Client: The target is a bacterial DUF4242 domain-containing protein: MSYTRVQVFEVPLSWSETMKMFRKTVEPSLNALKKQKVVSRWSSVQTGDHKGVCSGMVIAEFPNKAAMNKYLKTMAAIRDGIAADTGMQFWIYHGTVKASG

The starting nanobody, numbered sequentially, is: QVQLQESGGGLVQAGGSLRLSCVASGRDFSKYRMVWFRQAPGKERKFVAAIGVILIYYAESVKGRFTISRDNAKNTVHLQMNSLKPEDTAVYYCHSENLRTKESYWGKGTQVTVSS

A model of the two together, with the target as the first chain:
């Protein structure tokens, strides 16, 4: 059964700065994992940009929970480095897909 | 016990080069963002360049002239300053931080003077 993970984030950067960071650090690894079929699809969503704090989410789909766990292991150093370098805060939600359209 | 020590400052003619070093001690700084700031006489301290765990940034005024690098094995950060201008004259400070943990440390600074 497919599996979804949503990372909600806030970061004290503009959206432009946030996207530059994403393109340099996260996107190459996400695309490599998609080519390997570990990630089925992904999207990055802007939800706000207020008073120098950008908010958004990264949504990823996986063939199963084991694929999500491989993604988490691969991305751990990148996530920790981003938090150390920017002060990004994030909240994680994940689960089995029960219905889709 | 954490200590940051800058070196490599001095007097140089415009168009010249200097290489600053910041040696950290008292812990492993490989997981820290390392930053150079500078303060000209009578001015506020200003950002110059940063090298993080994964990110590198430069102030617009130094892009293409300055290069930041790090050697984690020696717990050291370098700032290679080329094509120096009189406007680069300042005390240069090494700063270490982790923005997740809010840890922050400052060096004592090293003087850079660029004569015309």

Consultant: All structures and binding effects here are computed rather than measured, and may be mistaken.

Client: The binder's Asn98, in CDR3, rests against the target's Ala84. Which binds more strongly, p.Asn98Ile or the starting design?

Consultant: The starting design, by prediction. The mutant has no reliable pose, so the cause is uncertain; a branched, nonpolar side chain may fit poorly here.

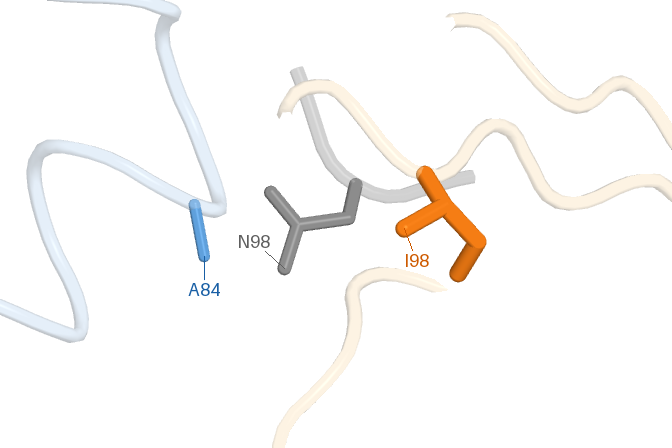
The binder's p.Asn98Ile near target Ala84, with the old side chain gray, the new one orange and target residues blue. Throughout, dashed lines are the polar contacts of just the one model drawn; the discussion ignores those that don't recur across predictions.

Client: Val53, in CDR2, touches target Gly81, and its backbone hydrogen-bonds to target Asp85. Would p.Val53Phe tighten or loosen the grip?

Consultant: Loosen it, in the prediction, leaving no trustworthy pose. Glycine lets valine sit close to the target's helix, where a ring may be too bulky.

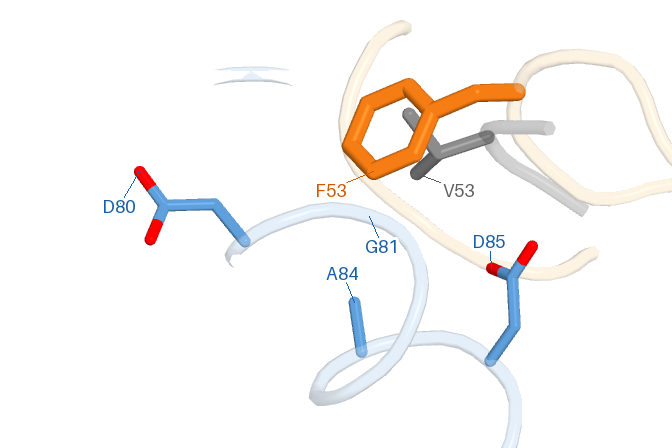
p.Val53Phe near target Gly81 and Asp85.

Client: Ile54 contacts target Thr25, Ile78, Gly81 and Ile82, with a backbone bond to Asp85. Arg100 lies against target Ala83, bonded backbone to backbone. Is p.Ile54Arg/p.Arg100Lys a good idea for binding?

Consultant: A bad idea: predicted binding drops and the pose is unresolved. A charge at 54 could suit that largely nonpolar patch poorly, though this pair alone cannot assign blame.

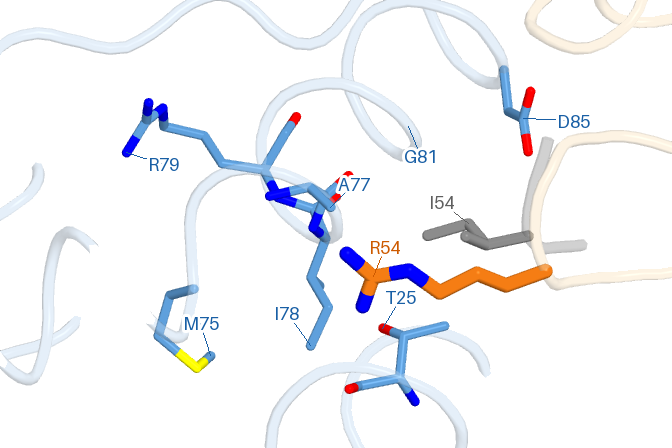
p.Ile54Arg near target Thr25, Ile78, Gly81 and Asp85.

Client: Leu55 leans on target Met21 and Asp85, and its backbone also bonds to Asp85. Which way does binding move with p.Leu55Ser?

Consultant: Downward, as modelled, with no dependable pose. Serine is probably too small and polar to cover the methionine.

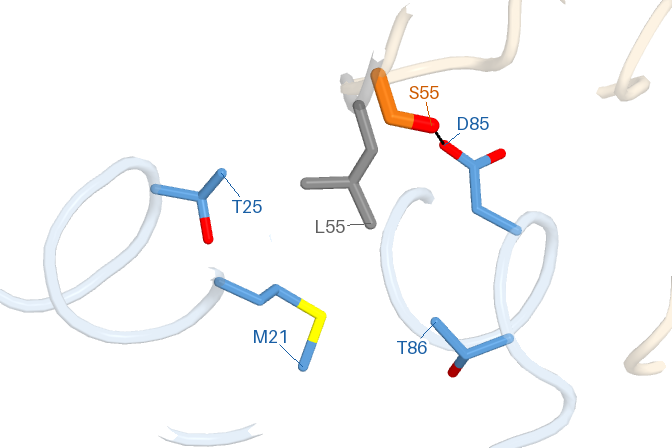
p.Leu55Ser near target Met21 and Asp85.

Client: Arg33, in CDR1, hydrogen-bonds to the backbone of target Asp85. Would p.Arg33Leu be expected to raise or lower binding?

Consultant: Lower it, most likely. The mutant's placement is uncertain, but leucine lacks both arginine's reach and its hydrogen-bonding group.

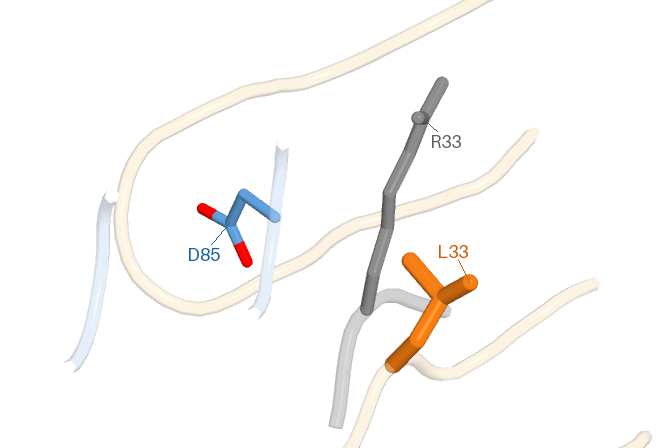
p.Arg33Leu near target Asp85.

Client: Leu99 shares a backbone bond with target Ala84 and touches Asp85 and Thr86. How does p.Leu99Phe rank against the best design so far?

Consultant: The starting design keeps the predicted edge. No convincing pose emerges; perhaps a rigid ring fits badly at the end of the helix.

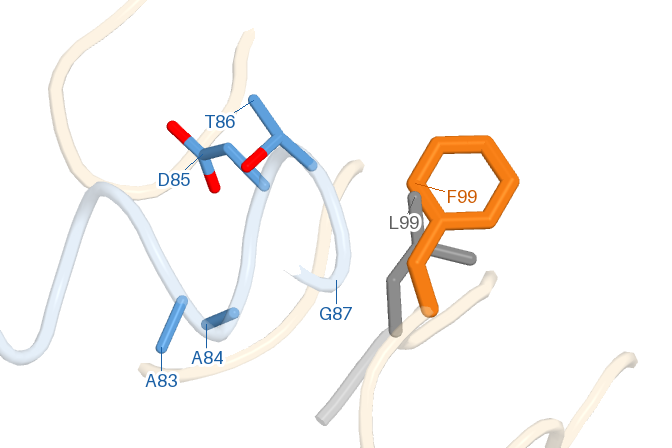
p.Leu99Phe near target Ala84, Asp85 and Thr86.

Client: Would p.Arg100Asn, at the contact with target Ala83, tighten or loosen the grip?

Consultant: It is predicted to loosen it, and the pose is unsettled. Asparagine could make the same backbone bond, so the contacts offer no clear explanation.

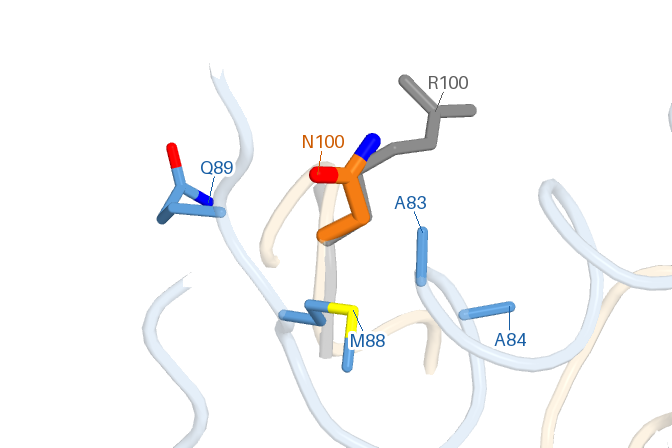
p.Arg100Asn near target Ala83 and Ala84.

Client: Val53 sits on target Gly81 and Leu55 on Met21, both bonding to Asp85. Good idea or bad: p.Val53Ile/p.Leu55Thr?

Consultant: Bad, with lower computed binding and no reliable pose. Crowding at 53 or lost nonpolar cover at 55 could each be responsible.

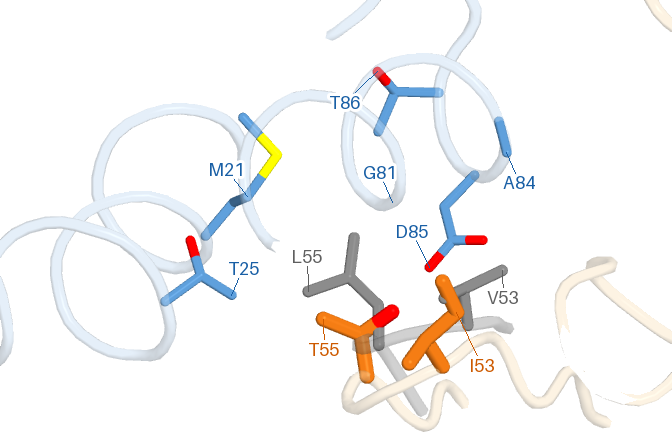
p.Val53Ile/p.Leu55Thr near target Met21, Gly81 and Asp85.

Client: Back to Arg100, against target Ala83. Where does binding go with p.Arg100Lys alone?

Consultant: Nowhere; the prediction stays about flat, so the starting design remains. Lysine, similarly long and positive, keeps both the packing and the backbone bond, although Arg33 loses its bond to Asp85. That points to p.Ile54Arg as the trouble in the earlier pair.

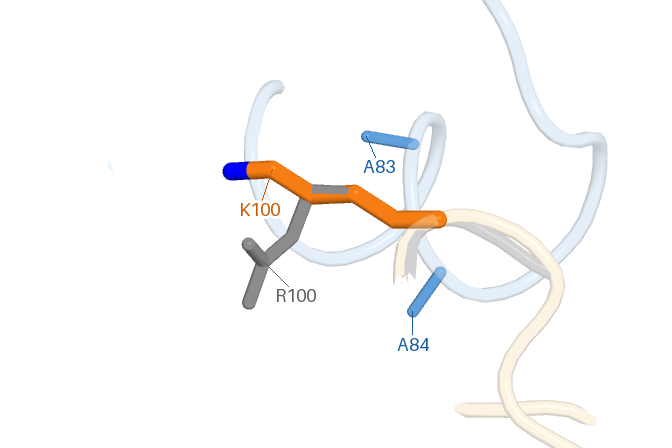
p.Arg100Lys near target Ala83 and Ala84.

Client: Tyr57, in CDR2, makes no consistent contact with the target. Would p.Tyr57Ser raise or lower binding?

Consultant: Raise it, by prediction, making this the best design so far. Serine makes no lasting contact either, and Arg33's bond to Asp85 disappears. The contacts don't explain the gain; an indirect effect on the loop is possible.

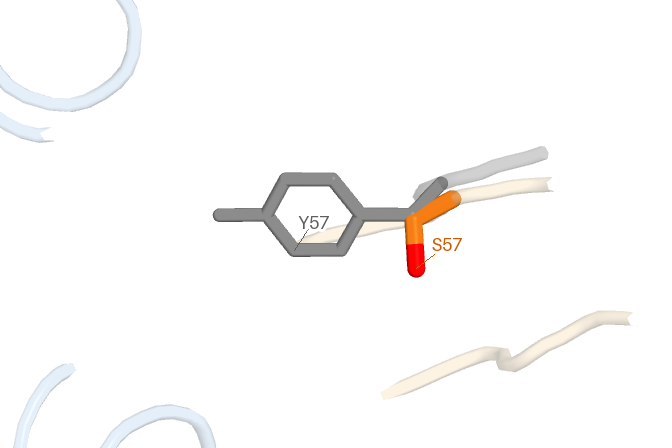
p.Tyr57Ser, with no target residue close enough to draw.

Client: With Ser57 carried forward, Ile54 touches target Thr25, Gly81 and Ile82 and bonds to Asp85. Which is stronger, p.Ile54Leu or the best design so far?

Consultant: Neither; their predicted binding looks equivalent, and Ile54 stays. Leucine keeps those contacts and adds Ile78, while Leu99 stops touching Asp85. Either nonpolar isomer seems to fill this patch.

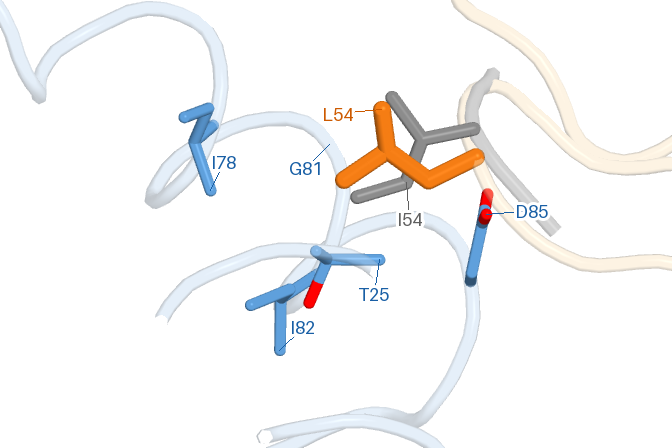
p.Ile54Leu near target Thr25, Ile78, Gly81 and Ile82.

Client: Would p.Arg100Ile, where arginine packs and bonds with target Ala83, tighten or loosen the grip?

Consultant: Loosen it greatly, as modelled, with no credible pose. Branching next to the backbone might disturb the main-chain bond, or the site may prefer a polar group.

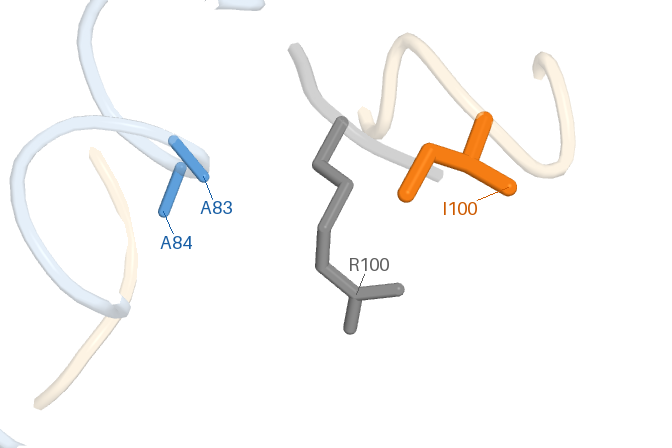
p.Arg100Ile near target Ala83 and Ala84.

Client: Leu99 bonds to target Ala84 and rests on Asp85 and Thr86. Is p.Leu99Lys a good idea?

Consultant: Yes, predicted affinity rises, and Lys99 joins Ser57 in the best design so far. The contacts are unchanged and no salt bridge appears, so the reason is unclear. A flexible chain with a water-friendly tip may suit this spot better than leucine or phenylalanine.

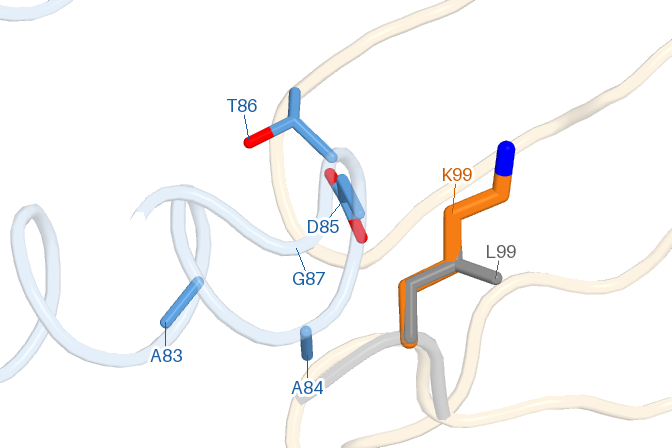
p.Leu99Lys near target Ala84, Asp85 and Thr86.

Client: Asn98 touches target Ala84, and Arg100 packs and bonds with Ala83. Which direction does binding take with p.Asn98Arg/p.Arg100Asp?

Consultant: Upward, in the prediction, and both are carried forward. Arg98 keeps the Ala84 contact and forms a salt bridge with target Asp80. Asp100 preserves the Ala83 contacts but puts a like charge near Asp80. The bridge may outweigh that repulsion, yet neither mutation appears alone, so the credit belongs to the pair.

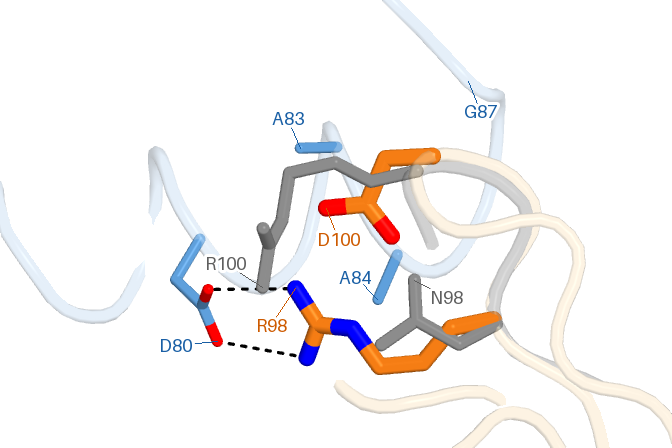
p.Asn98Arg/p.Arg100Asp near target Asp80, Ala83 and Ala84.

Client: Leu55 still lies on target Met21 and Asp85. Would p.Leu55Phe raise or lower binding?

Consultant: Neither; predicted binding barely changes, and leucine stays. The ring keeps the contacts and backbone bond and also reaches Thr25. Leucine apparently supplies enough nonpolar surface already.

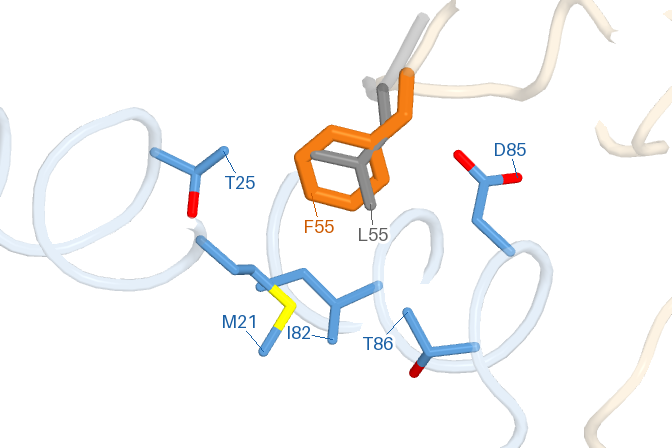
p.Leu55Phe near target Met21, Thr25 and Asp85.

Client: Ile54 covers target Thr25, Gly81 and Ile82, with Leu55 on Met21 and Asp85. How does p.Ile54Leu/p.Leu55Phe compare with the best design so far?

Consultant: They look equivalent in the prediction, so neither mutation is kept. Leu54 trades Thr25 for Ile78, Phe55 picks up Thr25, and both backbone bonds to Asp85 persist. The pair seems merely to redistribute the packing.

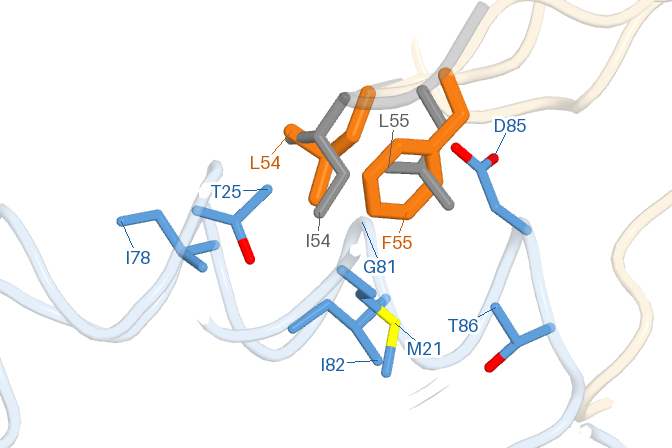
p.Ile54Leu/p.Leu55Phe near target Met21, Thr25, Ile78 and Ile82.

Client: Leu55 packs against target Met21 and bonds through its backbone to Asp85. Would p.Leu55Pro tighten or loosen the grip?

Consultant: The modelled grip loosens sharply, and no dependable pose remains. Proline has no backbone NH to donate and restricts the loop's shape, which probably disrupts the hold on Asp85.

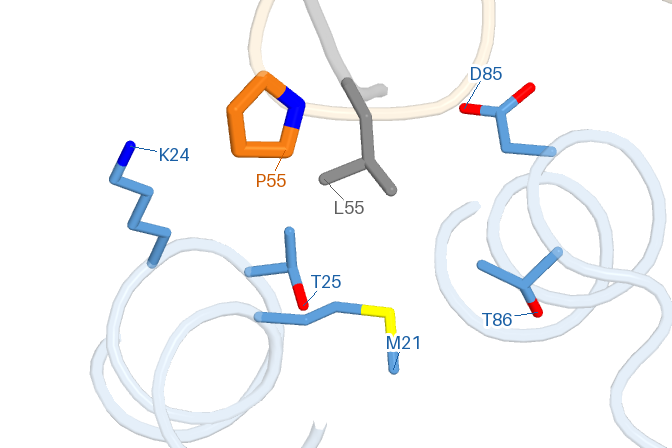
p.Leu55Pro near target Met21 and Asp85.

Client: Ile54 sits against target Thr25, Gly81 and Ile82 and bonds to Asp85. Good idea or bad: p.Ile54Gln?

Consultant: Bad; predicted binding falls steeply. Glutamine keeps Thr25, Gly81 and the backbone bond but loses Ile82, and Leu55 no longer packs against Asp85. Since leucine is tolerated here, nonpolar contact with Ile82 probably matters.

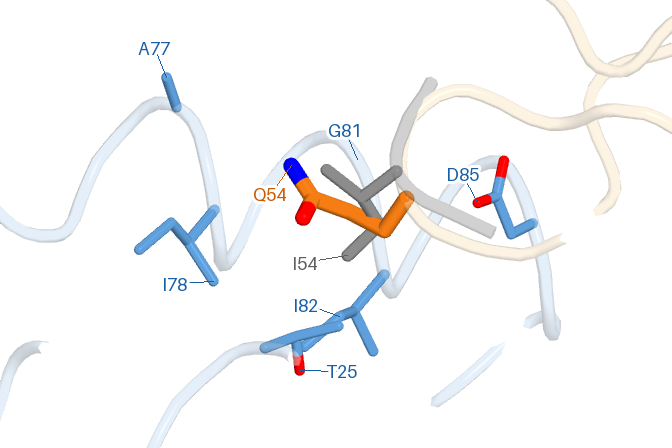
p.Ile54Gln near target Thr25, Gly81, Ile82 and Asp85.

Client: Which design comes out best overall?

Consultant: The one carrying p.Tyr57Ser/p.Asn98Arg/p.Leu99Lys/p.Arg100Asp. Its predicted binding is far better than the starting design's, with moderate confidence in the interface: QVQLQESGGGLVQAGGSLRLSCVASGRDFSKYRMVWFRQAPGKERKFVAAIGVILISYAESVKGRFTISRDNAKNTVHLQMNSLKPEDTAVYYCHSERKDTKESYWGKGTQVTVSS

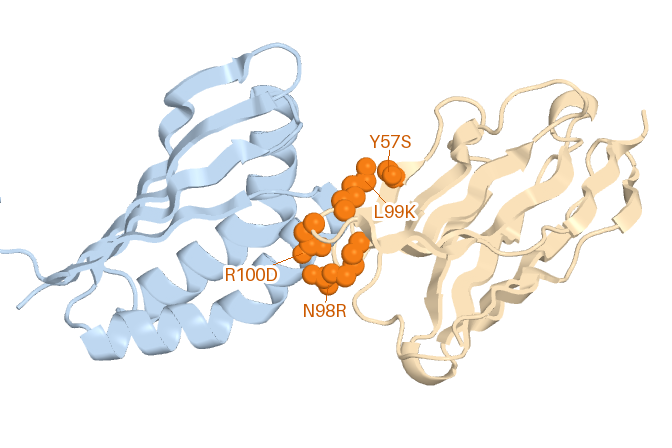
The final complex, with the target pale blue, the binder pale orange and the mutated side chains as orange spheres.

Client: What does this target want from a binder?

Consultant: The predictions favor a hold on the target's helix from Asp80 to Thr86. The backbones of binder residues 53 to 55 bond to Asp85, and those of 99 and 100 to Ala84 and Ala83.

In CDR2, they favor compact valine at 53 against Gly81, isoleucine or leucine at 54 against Ile82, and leucine or phenylalanine at 55 against Met21. Serine is preferred to tyrosine at 57, without direct contact. In CDR1, arginine is preferred to leucine at 33, and ends up packing against Asp85. In CDR3, they favor lysine at 99 and the pairing of Arg98, which bridges to target Asp80, with Asp100.

They argue against rings at 53 or 99, polar or charged side chains at 54, serine or proline at 55, isoleucine at 98 or 100, and asparagine at 100. Extra contacts alone, such as those from Leu54 or Phe55, bring no predicted gain.